Target, TsaB from Desulfovibrio (the dimerization subunit of the tRNA threonylcarbamoyltransferase complex, possibly a single domain): MATHAVPGTGLELILNAAEGVLQIVVTEDEAILCAQEWYRSERATEILAPALAELATSLGIRWNDLRRIACVRGPGSFTGIRLTLATAAALRRCGRAQLAGLDYMQALATTAVMRRGMLYGGHVWVLTHARRNLVHCQPFISYGPEIPAQPLQGVTLCTPAEAVAAITADTADATLVCGT

Starting nanobody, numbered sequentially along the chain: EVQLQASGGGLVQAGGSLRLSCAASGRISSDYVTAWFRQAPGKEREFVTAISYSGSDTSYTDSVKGRFTISRDNAKNTVYLEMNSLKPEDTAVYYCATAIFMFEDEELDEDYVNYWGQGTQVTVSS

The predicted pose of the binder on its target:
């Protein structure tokens, strides 16, 4: 039986390797078909291509049919970011997918709002590991779980003590702190 | 859903100057890198210059260093390329583009470009 594309129908691939976890998500029209993660992966370069090949087989899809490929761009591991960008570029050359970037800190903030049930909004402070005694820190404003959290300022690199001071100085009535 | 409009090309004598503009519209990510590429007749398209959204990181191909300057005005969502001391070898169609990431001090690979603008012709006569 032949099938025709429906407006809004399309396969999307999402890749993340910014913080030592390799993540692959495949969606179709915003429904998750597959989500896989490899924790503590030191060998993401050895894992990613075989995993994509196996997913194509098991889902019965072809990567040249992707509508969009999204890569998480950091902050985080440059090696992981290079890997996912190079992989996305190779897959795009096989088809017509659009390449998109995703902000890691914003994704974490948005997820935290959804998981913690921050129904009326407030501020969300995201902390991620940068290096010894330094974190990436970014505050967001949320208007509720149905829309992405929005950055209040850019990502800063600071000590954990500096991050705590900034969070403590925040006078928002509802404040959520999350991190990795 | 980003649309890029390149303008400012034209005919100029060697040693002259031109200023190209790249105006962006649509749903623009604040983290997108903006770049210029060019394609001379019969040649592959090549990287010219790129600028980060903040404007703090720039990259230039060697043949234009010291002669070309990239800048941006984020209030107008516009990136500019000031081209001075133009040479006949600079004759090309110039394309502006956006990419999702740039590595510092590296030329931007076309494979990381997510949106291309229309080209604008620059012709430098002897």
């Amino acid at each position: 039986m032949a099938t025709h594309a429906v407006p809004g129908t399309g396969l999307e691939l999402i890749l993340n390797a910014a913080e030592g976890v390799l993540q692959i998500v495949v969606t179709e029209d915003e429904a998750i078909l597959c989500a896989q993660e490899w924790y503590r992966s030191e060998r993401a370069t050895e894992i990613l291509a075989p995993a994509l090949a196996e997913l194509a087989t098991s889902l019965g899809i072809r990567w040249n049919d992707l509508r969009r490929i999204a890569c998480v761009r950091g902050p985080g591991s440059f090696t992981g970011i290079r890997l996912t960008l190079a992989t996305a570029a190779a897959l795009r050359r096989c088809g017509r997918a659009q390449l998109a970037g995703l902000d890691y800190m914003q994704a974490l903030a948005t997820t935290a709002v959804m998981r913690r049930g921050m129904l009326y909004g407030g501020h969300v402070w995201v902390l991620t590991h940068a290096r010894r005694n330094l974190v990436h820190c970014q505050p967001f404003i949320s208007y509720g779980p149905e829309i992405p959290a929005q950055p209040l300022q850019g990502v800063t690199l600071c000590t954990p003590a500096e991050a705590v001071a900034a969070i403590t100085a925040d006078t928002a009535d509802a404040t959520l702190v999350c991190g990795t | 859903e980003v649309q890029l409009q390149a303008s400012g090309g034209g005919l100029v004598q060697a040693g002259g100057s031109l200023r190209l503009s790249c105006a962006a519209s649509g749903r623009i990510s604040s983290d997108y890198v903006t770049a210029w590429f060019r394609q001379a007749p019969g040649k592959e398209r090549e990287f010219v210059t790129a600028i980060s959204y903040s404007g703090s990181d720039t990259s230039y191909t060697d043949s234009v260093k010291g002669r070309f300057t990239i800048s941006r005005d984020n209030a107008k969502n516009t990136v500019y390329l000031e081209m001075n001391s133009l040479k006949p070898e600079d004759t090309a169609v110039y394309y502006c583009a956006t990419a999702i990431f740039m590595f510092e001090d590296e030329e931007l690979d076309e494979d990381y470009v997510n949106y291309w603008g229309q080209g604008t012709q620059v012709t430098v006569s002897s």

The target site comprised helix residues Phe78, Ile81, Arg82, Leu85, Ala89, Arg92 and Arg93, strand residues Cys71, Leu99, Ala100 and Gly101, and loop residues Arg73 and Asp103. The nanobody initially engaged it mainly through CDR3, with CDR1 touching Arg73. All structures and effects described here are model predictions, untested by experiment. Each candidate was built on the best design so far, the baseline, and all substitutions were in the nanobody.

Introduced into the starting design, Asp105Asn + Asp111Tyr + Tyr112Asn produced a predicted gain in binding. All three lay in CDR3. Tyr111 gave up the aspartate's salt bridge to target Arg93 but packed against Ala89, Arg92 and Arg93, retaining a backbone hydrogen bond to Arg92. Asn112 lost the tyrosine's contact with Ala89, stayed against Leu85 and added a hydrogen bond to its backbone. Asn105 only grazed the target. The pose shifted, bringing binder Met102 onto target Phe78. Broader packing and the new hydrogen bond plausibly outweighed the lost salt bridge, and this candidate became the baseline.

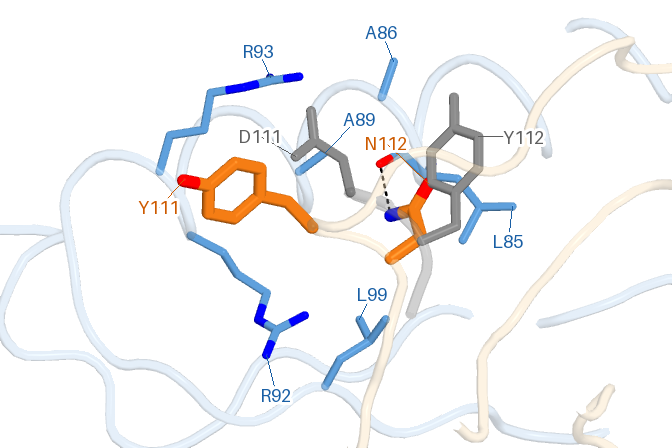
Asp111Tyr and Tyr112Asn near target Leu85, Ala89, Arg92 and Arg93, with old side chains gray, new ones orange and target residues blue. Only one of the repeated predictions is pictured each time, with dashes for its possible hydrogen bonds; the text counts only contacts that most of the models share.

For Asp31Glu + Tyr32Phe + Tyr111Asn, binding was expected to be much weaker than the baseline's. No reliable pose emerged. In CDR1, Asp31 had formed a salt bridge with target Arg73, and Tyr32 a hydrogen bond to the Gly101 backbone. Phenylalanine lacks a hydroxyl, and asparagine probably could not replace the packing of the Tyr111 ring.

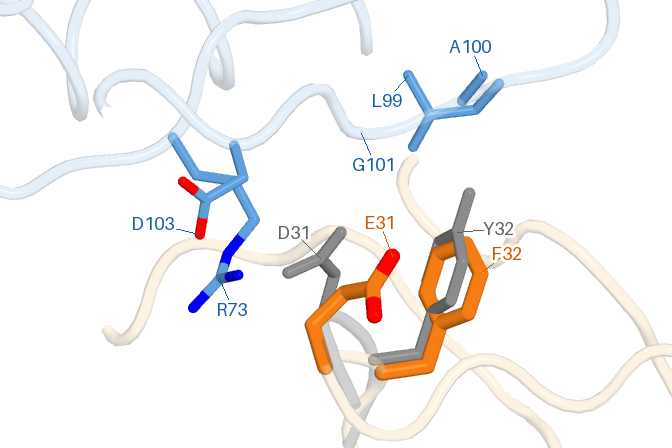
Asp31Glu and Tyr32Phe overlaid on the baseline pose near target Arg73, Gly101 and Asp103.

Asn105Phe + Asn112Asp made for a far worse predicted binder. The complex could not be modelled with confidence. Asn105 had been peripheral, whereas Asn112 had bonded to the backbone of target Leu85. Aspartate has a similar shape but no side-chain hydrogen bond donor, which may have contributed.

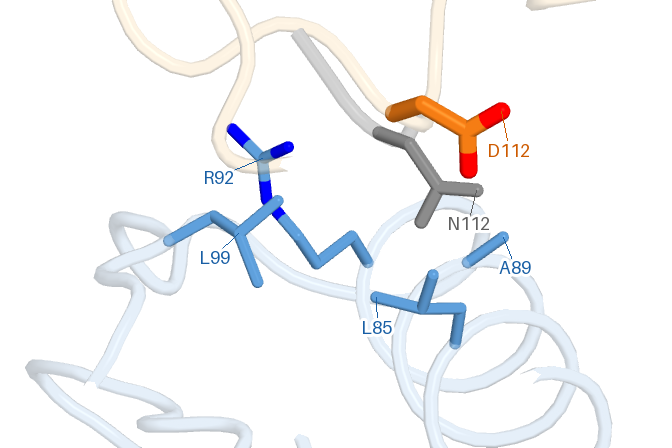
Asn112Asp overlaid on the baseline pose near target Leu85, Ala89 and Arg92.

The interface of Asp31Asn + Asp109Arg + Tyr111Ser was predicted to be much poorer than the baseline's. Its placement was uncertain. The substitutions removed the charge paired with target Arg73, introduced a positive CDR3 residue near Arg93, and stripped away the ring at 111. Any of these could have disfavored an arginine-rich surface.

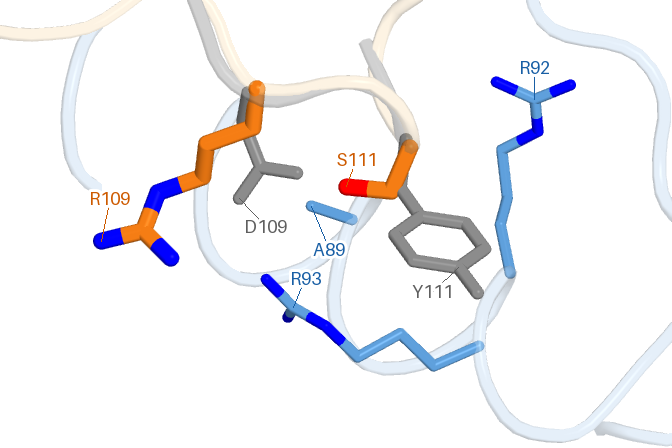
Tyr111Ser and Asp109Arg overlaid on the baseline pose near target Ala89, Arg92 and Arg93.

Asp31Arg + Met102Trp + Asn112Gln produced a large loss in computed binding. No dependable pose was obtained. Arg31 may have repelled target Arg73, and glutamine lengthened the side chain that had bonded to Leu85. Tryptophan replaced a flexible methionine that had rested on Phe78, Ile81 and Leu85.

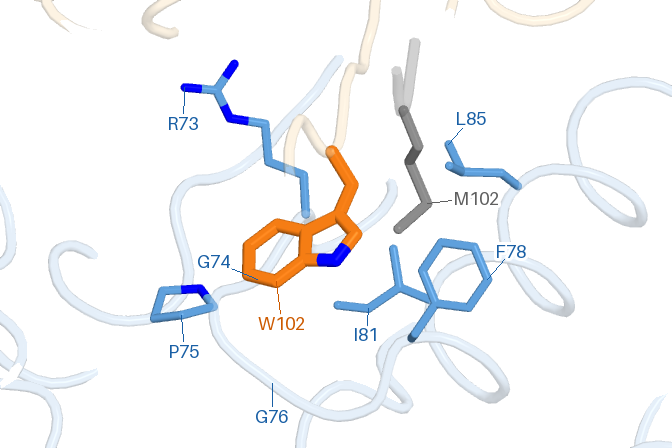
Met102Trp near target Phe78, Ile81 and Leu85.

For Ile28Thr + Met102Phe, binding was expected to be stronger than the baseline's. Neither new side chain made a persistent contact, although Met102 had done so. In the shifted pose, binder Ile100 gained a backbone hydrogen bond to target Arg73 and packing on Ala100, while binder Phe101 reached Ile81. The Asp31 salt bridge and Tyr32 hydrogen bond disappeared. The benefit therefore seemed indirect, perhaps a reseating of CDR3, and could not be assigned to either substitution. Both were carried into the new baseline.

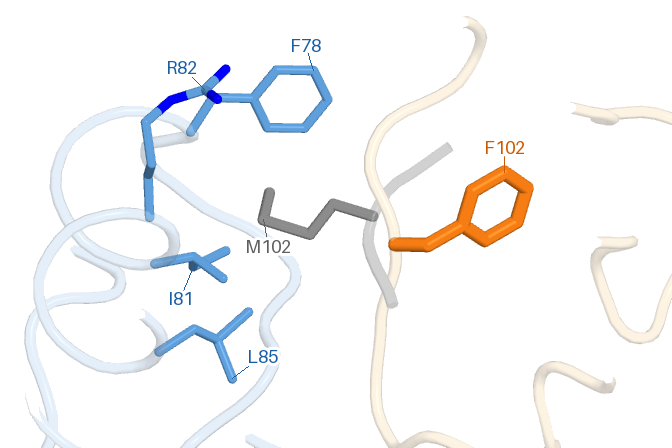
Met102Phe near target Phe78, Ile81, Arg82 and Leu85.

Asp31Ser + Tyr111Phe made for a much worse binder in the prediction. The nanobody moved: Ser31 merely brushed target Val155, in place of a backbone hydrogen bond to Arg73, and Phe111 held no steady contact. An aromatic ring at 111 was thus insufficient in this combination, though the contacts did not explain the displacement.

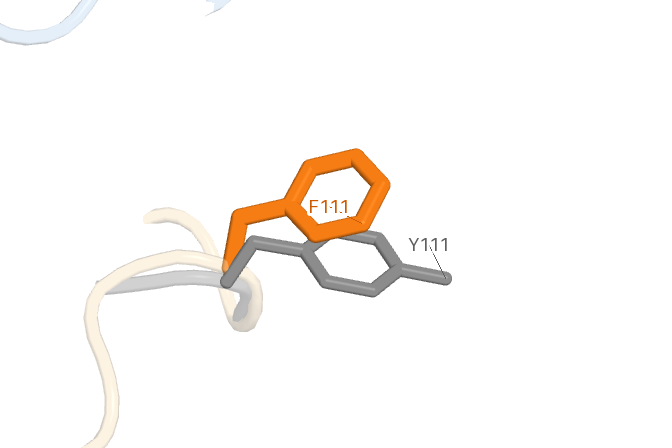
Tyr111Phe with the baseline nanobody overlaid on the new pose, where no target residue is close enough to be drawn.

The modelled interface of Ile100Gly + Tyr111Leu + Asn112Leu fell far below the baseline's. No convincing pose was found. Glycine removed the CDR3 side chain that had packed against target Leu85, Leu99, Ala100 and Gly101. The leucines offered neither the flat ring at 111 nor the hydrogen-bonding amide at 112, so several anchors were probably lost together.

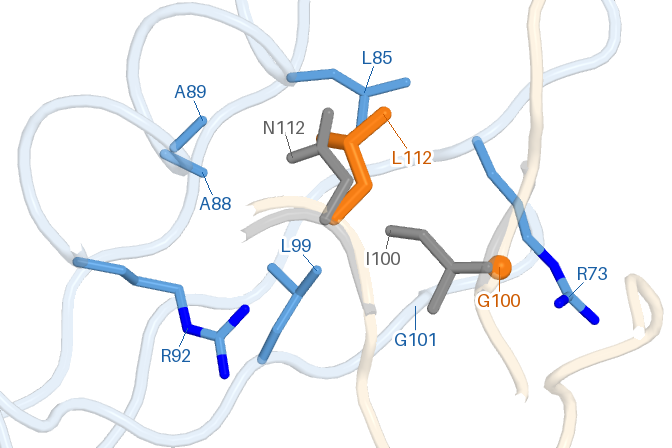
Ile100Gly and Asn112Leu overlaid on the baseline pose near target Leu85, Leu99 and Gly101.

Introduced into the baseline, Asp31Asn + Phe101Trp + Asn112Leu sharply reduced predicted binding. The nanobody could not be placed reliably. Binder Phe101 had fitted against target Arg73, Ile81 and Leu85, where a larger ring may have been awkward, and Leu112 could not supply the side-chain hydrogen bond. Asp31 had been bonding only through its backbone.

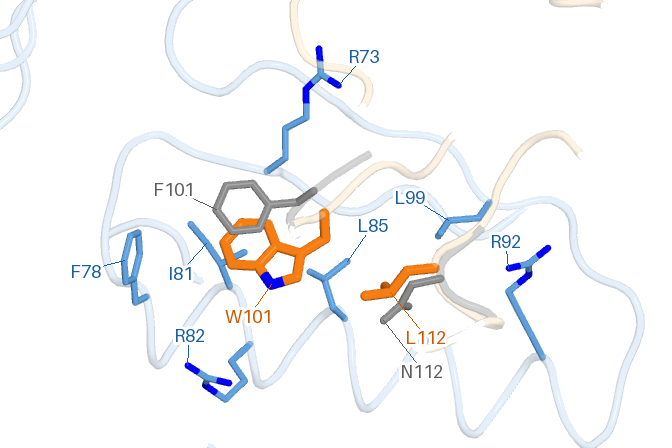
Phe101Trp and Asn112Leu overlaid on the baseline pose near target Arg73, Ile81 and Leu85.

For Tyr111Ser + Asn112Asp, binding was expected to be far weaker than the baseline's. The pose was again unresolved. Losing both the ring against target Arg92 and Arg93 and the amide beside Leu85 probably loosened this stretch of CDR3 from the helix.

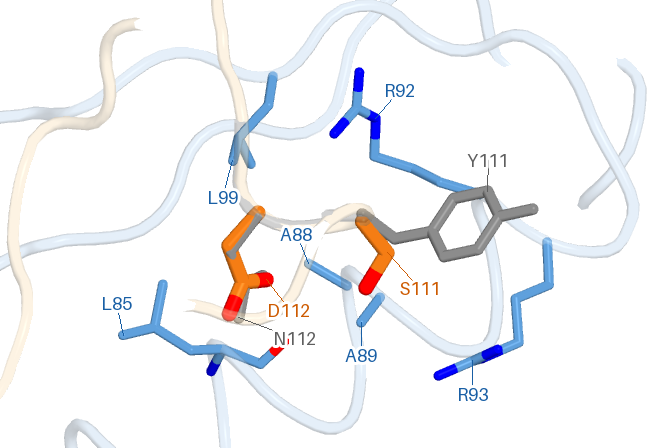
Tyr111Ser and Asn112Asp overlaid on the baseline pose near target Leu85, Arg92 and Arg93.

Asp31Ser + Ile100Arg + Tyr111Leu made for a substantially worse predicted binder. No credible complex was obtained. Arginine introduced a long, charged side chain where isoleucine had covered nonpolar surface near target Arg73, a likely mismatch. The accompanying substitutions removed a CDR1 negative charge and the Tyr111 ring.

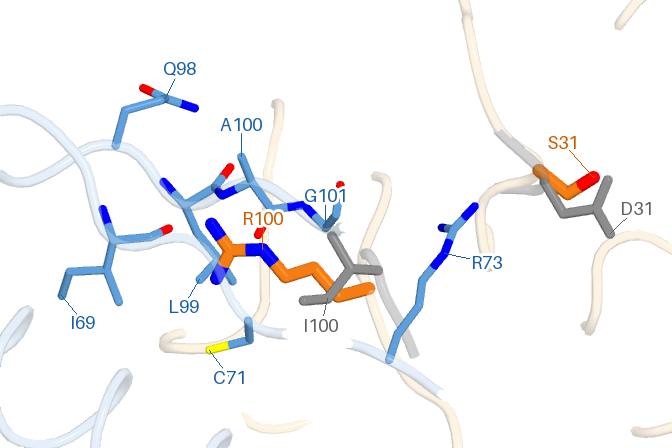
Ile100Arg and Asp31Ser overlaid on the baseline pose near target Arg73, Leu99 and Ala100.

The predicted interface of Tyr111Arg + Asn112Asp was worse than the baseline's. Arg111 touched target Arg93, bringing like charges together, and lacked the tyrosine's contacts with Ala89 and Arg92. Asp112 left Leu85 to form a salt bridge with Arg93. Binder Ile100 also lost Leu85, and binder Phe101 and Phe103 lost Ile81. The new salt bridge, with an added hydrogen bond from binder Asn114 to Arg92, apparently did not repay the lost packing.

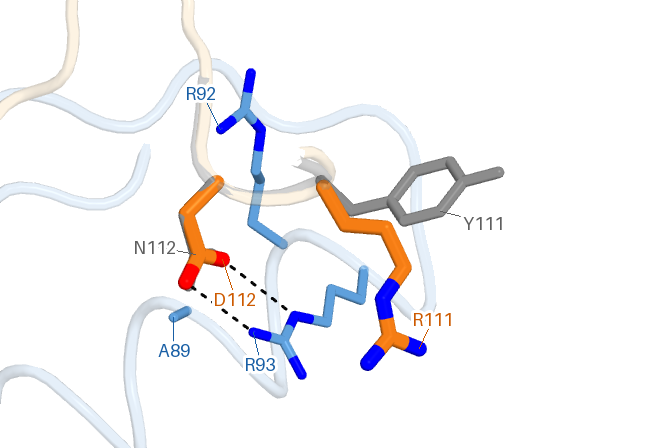
Tyr111Arg and Asn112Asp near target Ala89, Arg92 and Arg93, with the baseline nanobody overlaid on the new pose.

Ile100Tyr + Phe101Met produced a steep predicted loss in binding. No pose was well supported. The pair exchanged a compact branched side chain for a ring, and a ring for a flexible chain. Both original residues had packed on target Leu85, suggesting that shape mattered there as well as hydrophobicity.

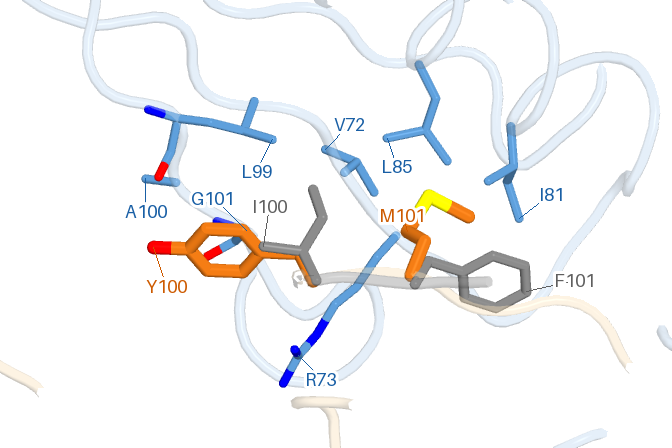
Ile100Tyr and Phe101Met overlaid on the baseline pose near target Arg73, Ile81, Leu85 and Leu99.

For Ile100Trp + Phe101Trp, binding was expected to be weaker than the baseline's. Trp100 packed on target Arg73, Ala100 and Gly101 but lost Leu85, Leu99 and the backbone hydrogen bond. Trp101 kept only Leu85. Binder Asp31 regained its salt bridge to Arg73, while Asn114 left Leu99. The larger rings appeared to fit the hydrophobic surface less closely.

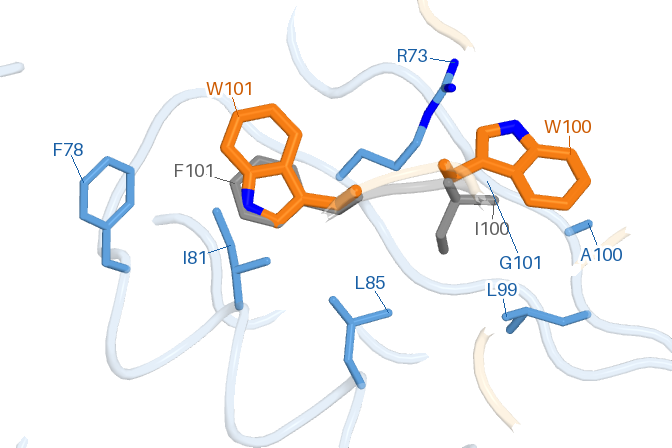
Ile100Trp and Phe101Trp near target Arg73, Ile81, Leu85 and Leu99.

Tyr53Trp + Ile100Ala made for a far poorer computed binder. Its position on the target remained uncertain. Tyr53, in CDR2, had made no lasting contact, so the likelier cause was alanine's inability to span target Leu85 and Leu99 as isoleucine had.

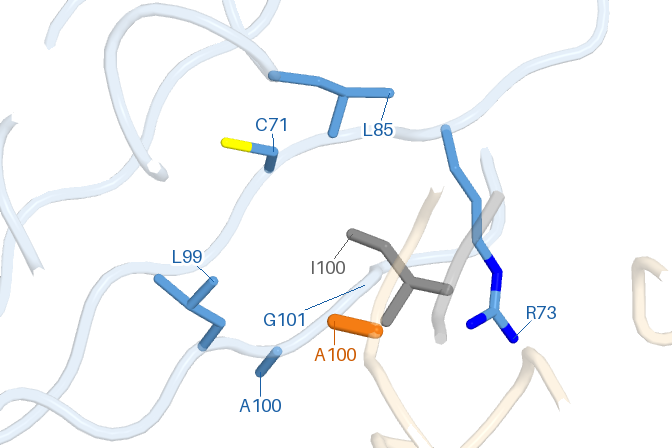
Ile100Ala near target Leu85, Leu99, Ala100 and Gly101.

The best design overall carried Ile28Thr + Met102Phe + Asp105Asn + Asp111Tyr + Tyr112Asn. It was predicted to bind far better than the starting nanobody, with moderate confidence in the modelled interface.

Final sequence: EVQLQASGGGLVQAGGSLRLSCAASGRTSSDYVTAWFRQAPGKEREFVTAISYSGSDTSYTDSVKGRFTISRDNAKNTVYLEMNSLKPEDTAVYYCATAIFFFENEELDEYNVNYWGQGTQVTVSS

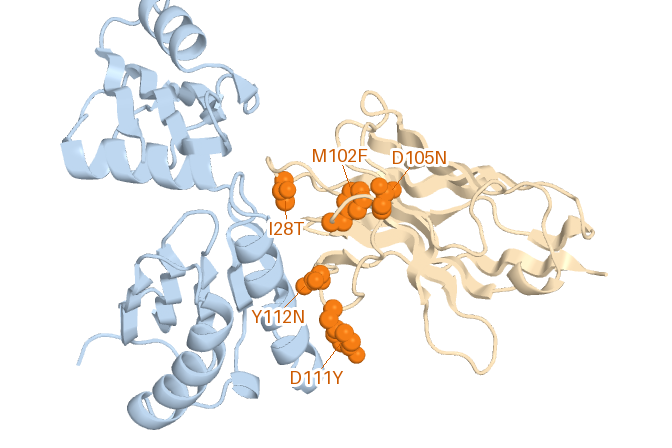
The final complex, with the target pale blue, the nanobody pale orange and side chains that differ from the start as orange spheres.

The predictions favored a CDR3 with a closely fitted hydrophobic center: a medium-sized branched residue, Ile100, on target Leu85 and Leu99 to Gly101, and the rings of Phe101 and Phe103 across target Phe78, Ile81, Arg82 and Leu85. Further along, they favored tyrosine at 111 against Ala89, Arg92 and Arg93, and a short neutral amide at 112 bonding to the Leu85 backbone. The target's arginines were met by salt bridges from binder Glu106 to Arg82 and Asp109 to Arg93, and by hydrogen bonds from binder Ser30, Asp31 and Ile100 to Arg73 and from Tyr111 and Val113 to Arg92.

Because substitutions were always combined, individual preferences remained inferences. The predictions nonetheless argued against shrinking or enlarging residue 100, altering the ring at 101, replacing Tyr111 or Asn112, adding positive charge near the target's arginines, or trading hydrophobic packing for a salt bridge.